User: What chemical problem does this site on the DUF1659 domain-containing protein from Bacillota pose for a minibinder?

Target: MKTVEKVKLKVSFTINDGEKNVNKSKTYSSINSSASDENLKKAGDAVLTLIEGNNKNVYRIEEAILD

Starting binder: MSKEELIKAFKNAGLNKLAKLLEFSGDIEKIFKKQSKEFEKAEKDPKTLKKPSKDQLAAYLIYQGDSDKKKEDAVNNNSVLSEEEKEEFRKILQ

Folding the sequences together gives this model.
């Protein structure tokens, strides 16, 4: 059994910096801990829509108490 | 994705600061797509984000996520916006 205490949104992407492809990520900590995966996916997609890059992924990061 | 849909997505996730940045901005989507490489350069040196308009600054602040120092520096180093506009950004970021 787990109790989720903190939820963060993470997005990852690859950009070209003029010489090579660089893997980047950005984290957004002010997340409603009861937000659904669907809500987080839409928010992550919203951020990623603003980025010129590829290999775009959205992550839910949880910190939870076990038991 | 429309601006209203972006705002709703941020609010539903609890990203209220990002939603406020979008609400405070104008036509932000076009600026973001064009500026993402410049945002990476500005991440290393905030002064490289030359004279950003209100909308460009809002886009950069959304891009930076949890990087509070970089966001604070971008607002403080802006030479185009009024002190009232800068103070509005500072209130949003708090």
């Amino acid at each position: 059994m787990k109790t989720v205490e903190k939820v963060k949104l993470k997005v990852s992407f690859t950009i070209n910096d003029g010489e090579k492809n660089v893997n980047k990520s950005k984290t957004y900590s002010s997340i409603n801990s009861s937000a659904s995966d669907e809500n987080l996916k839409k928010a992550g997609d919203a951020v990623l829509t603003l980025i010129e890059g590829n290999n775009k992924n959205v992550y839910r990061i949880e910190e939870a108490i076990l038991d | 994705m429309s601006k209203e849909e972006l705002i709703k997505a941020f609010k539903n996730a609890g990203l209220n600061k990002l939603a406020k940045l979008l609400e405070f901005s104008g036509d932000i989507e076009k600026i973001f797509k064009k500026q993402s490489k410049e945002f990476e350069k500005a991440e290393k040196d905030p002064k490289t984000l030359k004279k950003p308009s209100k909308d460009q600054l809002a886009a950069y602040l959304i891009y930076q996520g949890d990087s509070d120092k970089k966001k604070e520096d971008a607002v403080n180093n802006n030479s185009v916006l009024s002190e009232e506009e800068k103070e509005e950004f500072r209130k949003i970021l708090q």

Expert: The binder must cover a largely nonpolar helix face and the neighboring strands while accommodating lysines and exposed backbone groups. Every structure and binding effect here is computed, not measured.

User: Where do the binder edits A9->H and A13->S land relative to the parent sequence, the best design so far?

Expert: On par, as predicted, so neither is kept. Position 9 still rests against target K42, and position 13 keeps its backbone hydrogen bond with target N32, which needs no particular side chain.

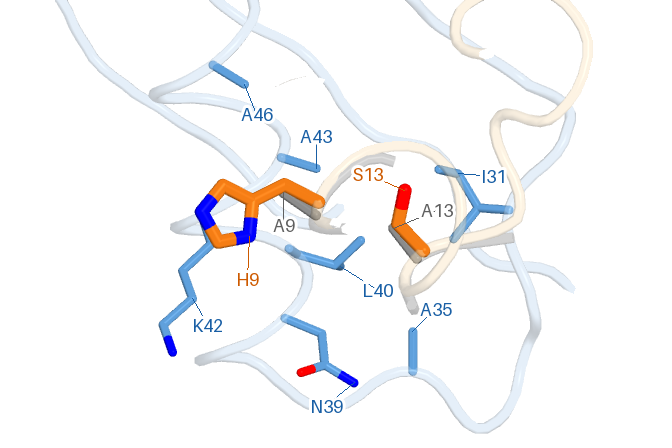
A9->H and A13->S near target N39, K42 and A43, with old side chains gray, new ones orange and target residues blue. Each close-up shows one of several predicted models, with close polar atoms joined by dashes; only those that persist from model to model count as bonds in the text.

User: Tell me whether D66->R affects binding.

Expert: It doesn't appear to in the predictions. D66 lies along target T27, Y28 and S29, making hydrogen bonds, while arginine only grazes T27. Those loop contacts seem dispensable, or are offset by a new salt bridge from binder E40 to target K26.

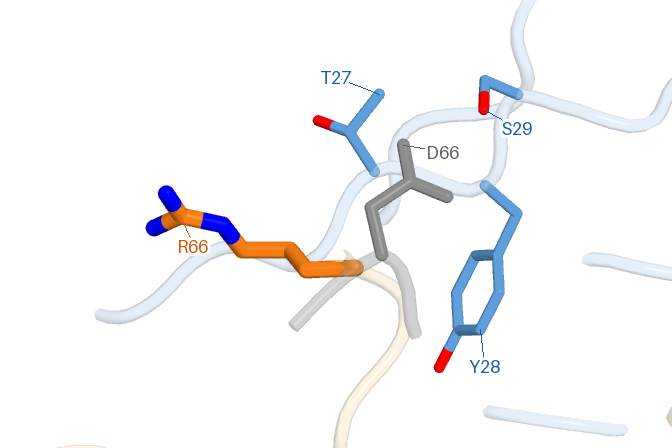
D66->R beside target T27, Y28 and S29.

User: Weaker or stronger with L21->I?

Expert: Stronger, by prediction, and this becomes the parent sequence. Neither side chain in helix 2 makes steady target contact. Binder I62 now reaches target L50, so altered internal packing may help indirectly.

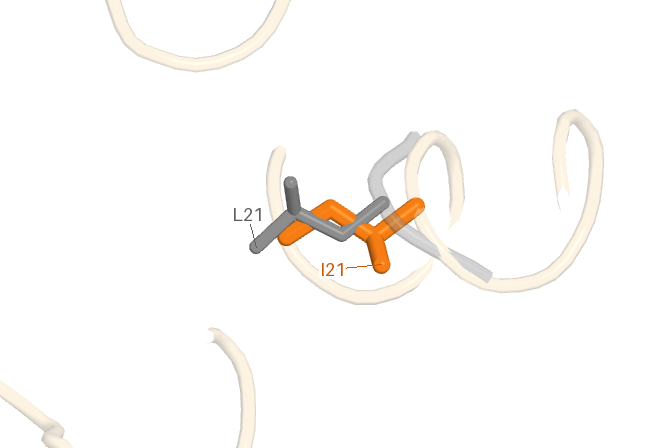
L21->I, with no target residue close enough to draw.

User: Where does the Q64->P mutant land?

Expert: Level with the parent sequence in the predictions, so it is set aside. Glutamine only brushes target K26, whereas proline nestles against F13, K26, V47 and I51. The binder also loses E43's salt bridge to target K26 and I62's backbone bond to target Y28, perhaps cancelling the gain.

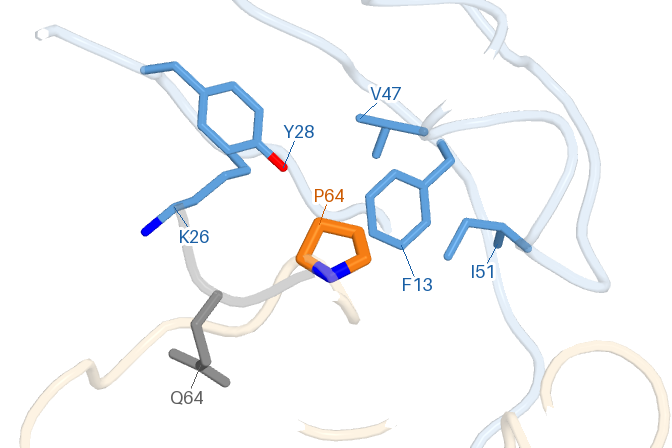
Q64->P among target F13, K26, V47 and I51.

User: Does L15->N affect binding?

Expert: It seems to: predicted binding weakens sharply. This loop leucine covers target Y28 and I31, while asparagine offers only a backbone hydrogen bond with target S30. A polar amide is probably a poor cover for that hydrophobic patch.

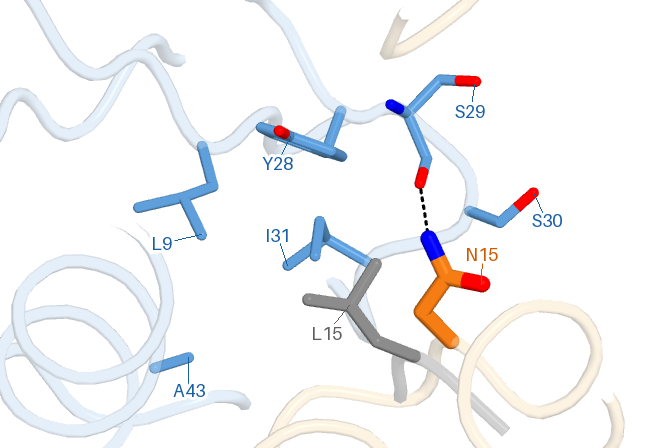
L15->N near target Y28, S30 and I31.

User: Weaker or stronger with I31->V?

Expert: Neither, by prediction. Binder I31, in helix 3, only skims target L50, so the shorter valine has little contact to lose.

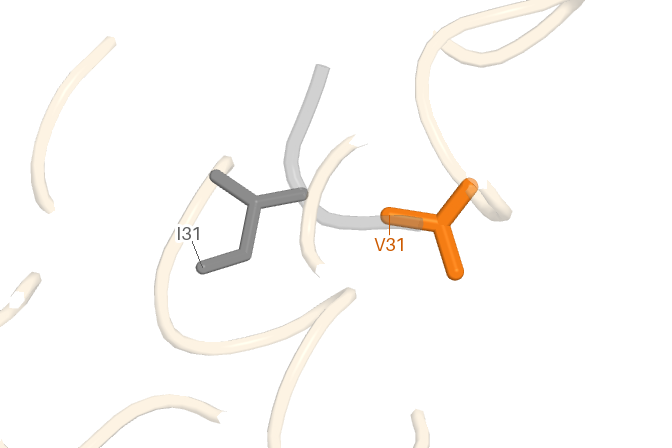
I31->V, with the old binder laid onto the new pose and no target residue close enough to draw.

User: Where does a mutant with L6->A, L18->M and E40->D land?

Expert: About even in the predictions, and it is not kept. Alanine loses most of leucine's contact with target A46, but methionine still meets target Y28, and aspartate preserves the salt bridge to target K24.

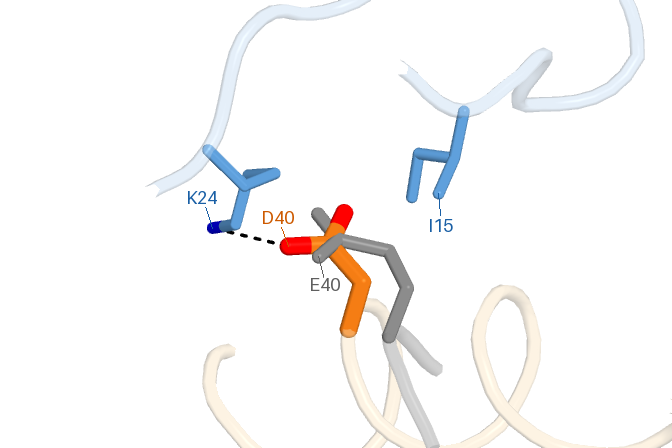
E40->D beside target I15 and K24.

User: Tell me whether Q35->E with E84->K affects binding.

Expert: It seems to: modelled binding weakens. Helix 3 loses the backbone hydrogen bond from position 35 to target L50, while position 84 is away from the target before and after. The lost bond could matter, but neither edit is isolated.

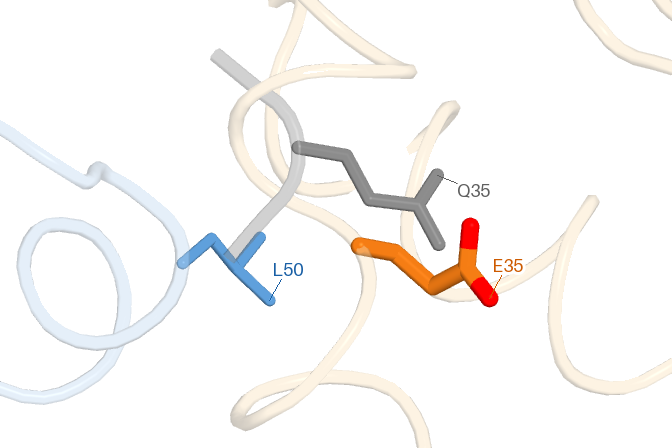
Q35->E near target L50.

User: Weaker or stronger with L6->I, F32->M and Q64->P together?

Expert: Stronger in the predictions, and all three enter the parent sequence. Position 6 extends its contact from target A46 to L50, and flexible methionine adds target I51 to phenylalanine's L50 contact. Proline again sits against target F13, K26, V47 and I51. Since proline alone makes no clear difference, the gain seems to need one or both companions.

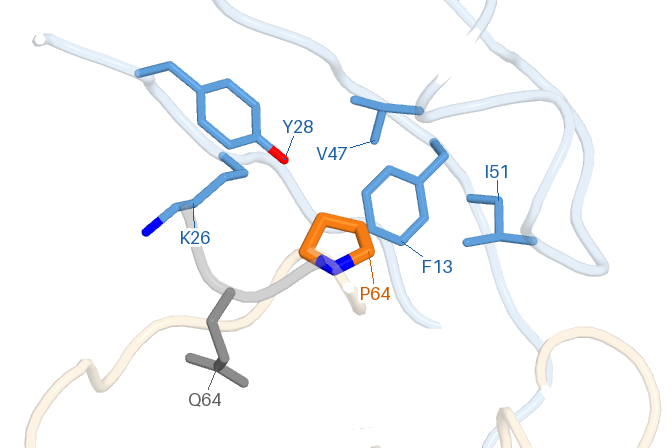
Q64->P against target F13, K26, V47 and I51.

User: Where do E40->K, K44->E and D66->E leave the binder?

Expert: Below the parent sequence, by prediction. There, binder E40 and D66 both pair with target K24, and the mutant loses both salt bridges. K40 leaves target I15 for D17, and position 44 makes no steady contact either way. Losing charge pairing at K24 is a plausible cause.

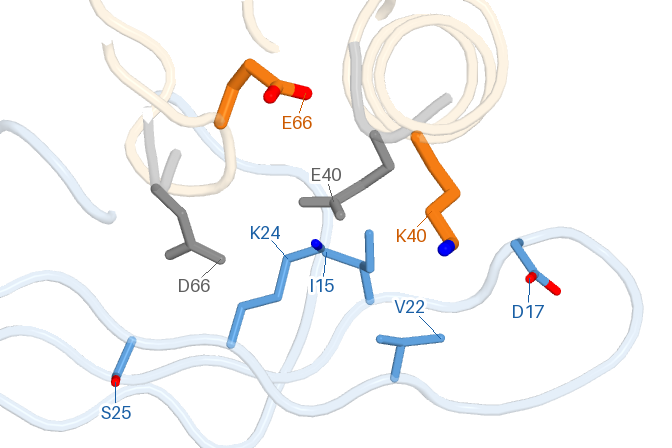
E40->K and D66->E near target I15, D17 and K24.

User: Do N12->K, M32->I and I62->L affect binding?

Expert: They seem to: computed binding weakens. Lysine keeps the backbone bond to target N32 and adds contact with N39, isoleucine still meets target L50 and I51, and position 62 loses only a glancing touch on L50. These contacts leave the decline unexplained.

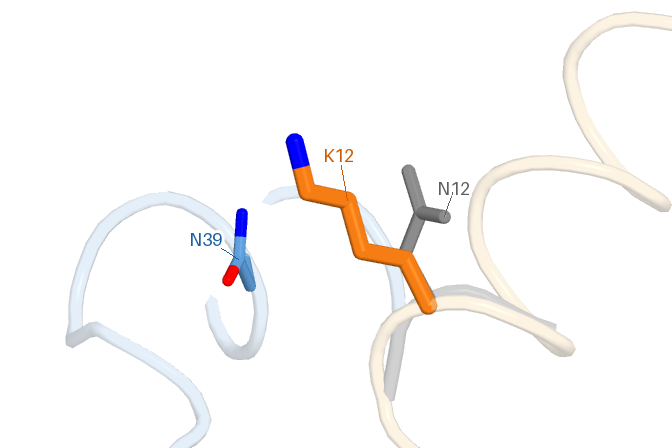
N12->K beside target N39.

User: Weaker or stronger with I28->E, K69->E and E84->K?

Expert: Much weaker, by prediction. None of these positions contacts the target steadily, before or after, though binder K33 loses its packing against target L50. Charging a hydrophobic position in helix 3 might disturb the fold, but E84->K also appears in an earlier weakened mutant.

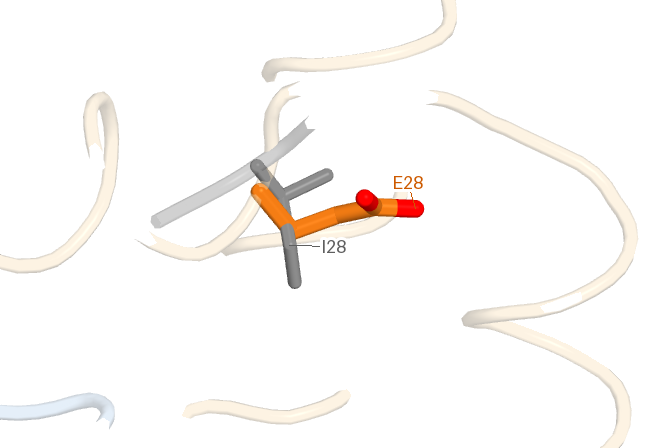
I28->E, with no target residue close enough to draw.

User: Where does a mutant with N12->A, Y63->M and G65->D land?

Expert: Far below the parent sequence in the predictions. Alanine loses the hydrogen bond to target N32, methionine retains tyrosine's contact with target I51, and aspartate loses glycine's light touch on target K26. Binder P64 also slips off target F13 and V47, suggesting a distorted loop.

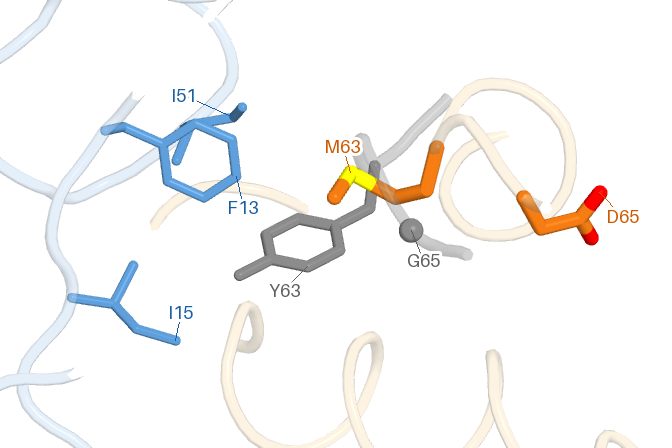
Y63->M and G65->D near target F13, I15 and I51.

User: Tell me whether K37->Y, Y63->F and G65->E affect binding.

Expert: They seem to: predicted binding weakens greatly. Phenylalanine adds target K26, V47 and L50 to the I51 contact, but binder E29 and K33 lose their hold on L50. Position 37 keeps target D17 and loses G18, and glutamate only skims the strand around target K26. Glycine may allow a loop shape that larger residues resist, though the edits cannot be separated.

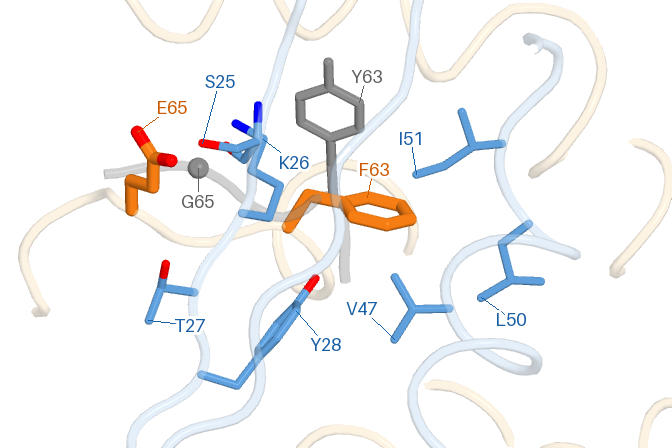
Y63->F and G65->E near target K26, V47, L50 and I51, with the old binder laid onto the new pose.

User: Weaker or stronger with F10->Y and P52->A?

Expert: Stronger, by prediction, and both join the parent sequence. Tyrosine keeps the ring against target A46 and V47 and adds a hydrogen bond to A46's backbone. That is an appealing explanation, but the loop edit at 52 could contribute despite making no steady target contact.

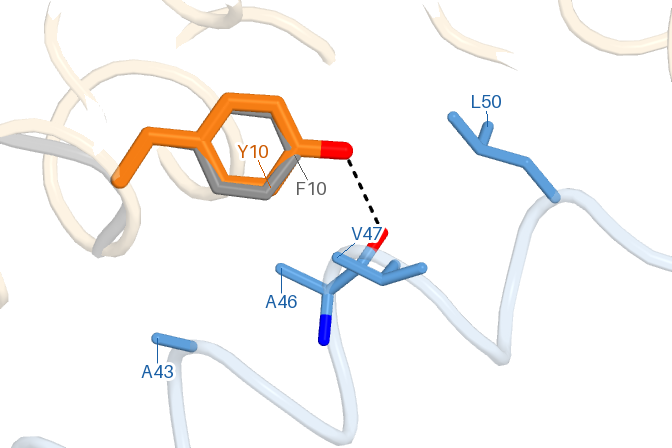
F10->Y beside target A43, A46, V47 and L50.

User: Where does P64->V land?

Expert: Below the parent sequence in the predictions. Valine only grazes target K26, giving up proline's contacts with F13, V47 and I51, and binder G65 loses its backbone bond to target K26. In this setting, proline's ring probably shapes the loop as well as covering the patch.

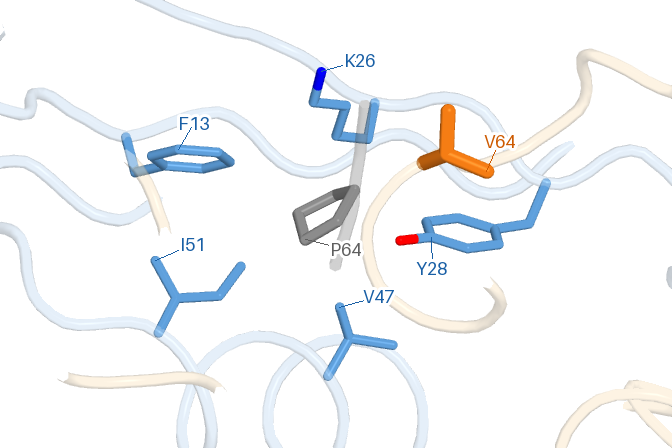
P64->V near target F13, K26, V47 and I51.

User: Do Y10->F, M32->K and Y63->F affect binding?

Expert: They seem to: modelled binding weakens sharply. Position 10 loses its hydrogen bond to target A46, and lysine brings a charge beside target T49 and nonpolar L50. F63 trades a faint touch on target I15 for V47 and I51, while binder P64 loses target F13. Any of the three could be responsible.

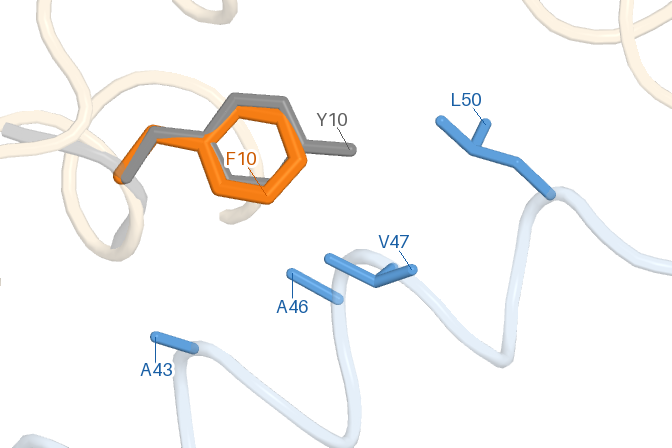
Y10->F beside target A46, V47 and L50.

User: Which design is best overall?

Expert: The one carrying L6->I, F10->Y, L21->I, F32->M, P52->A and Q64->P. It is predicted to bind far better than the start, with a confidently modelled interface.

Final binder: MSKEEIIKAYKNAGLNKLAKILEFSGDIEKIMKKQSKEFEKAEKDPKTLKKASKDQLAAYLIYPGDSDKKKEDAVNNNSVLSEEEKEEFRKILQ

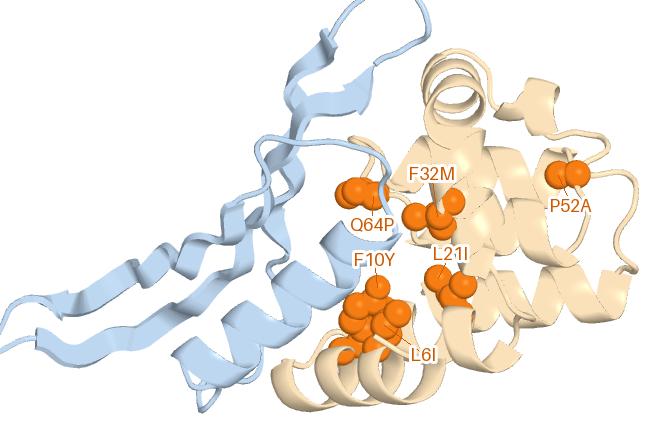
The final complex, with the target pale blue, the binder pale orange and side chains that differ from the start as orange spheres.

User: What does this target want from a binder?

Expert: The predictions favor nonpolar cover with a few polar anchors. Binder I6, Y10 and M32 cover the target helix from A46 to L50, with tyrosine also bonding to the backbone. Hydrophobic residues at binder 15 and 18 meet target Y28, and L15 also covers target I31. Binder P64 fits against target F13, V47 and I51, while acidic residues at binder 40 and 66 pair with target K24. Behind the interface, isoleucine is favored over leucine at binder 21.

The clearest things to avoid in the binder are asparagine at 15 and valine at 64. Replacing Y63 or G65, adding charge at 28 or 32, and reversing the charge at 40 or 84 also look risky, though that evidence comes only from combined edits.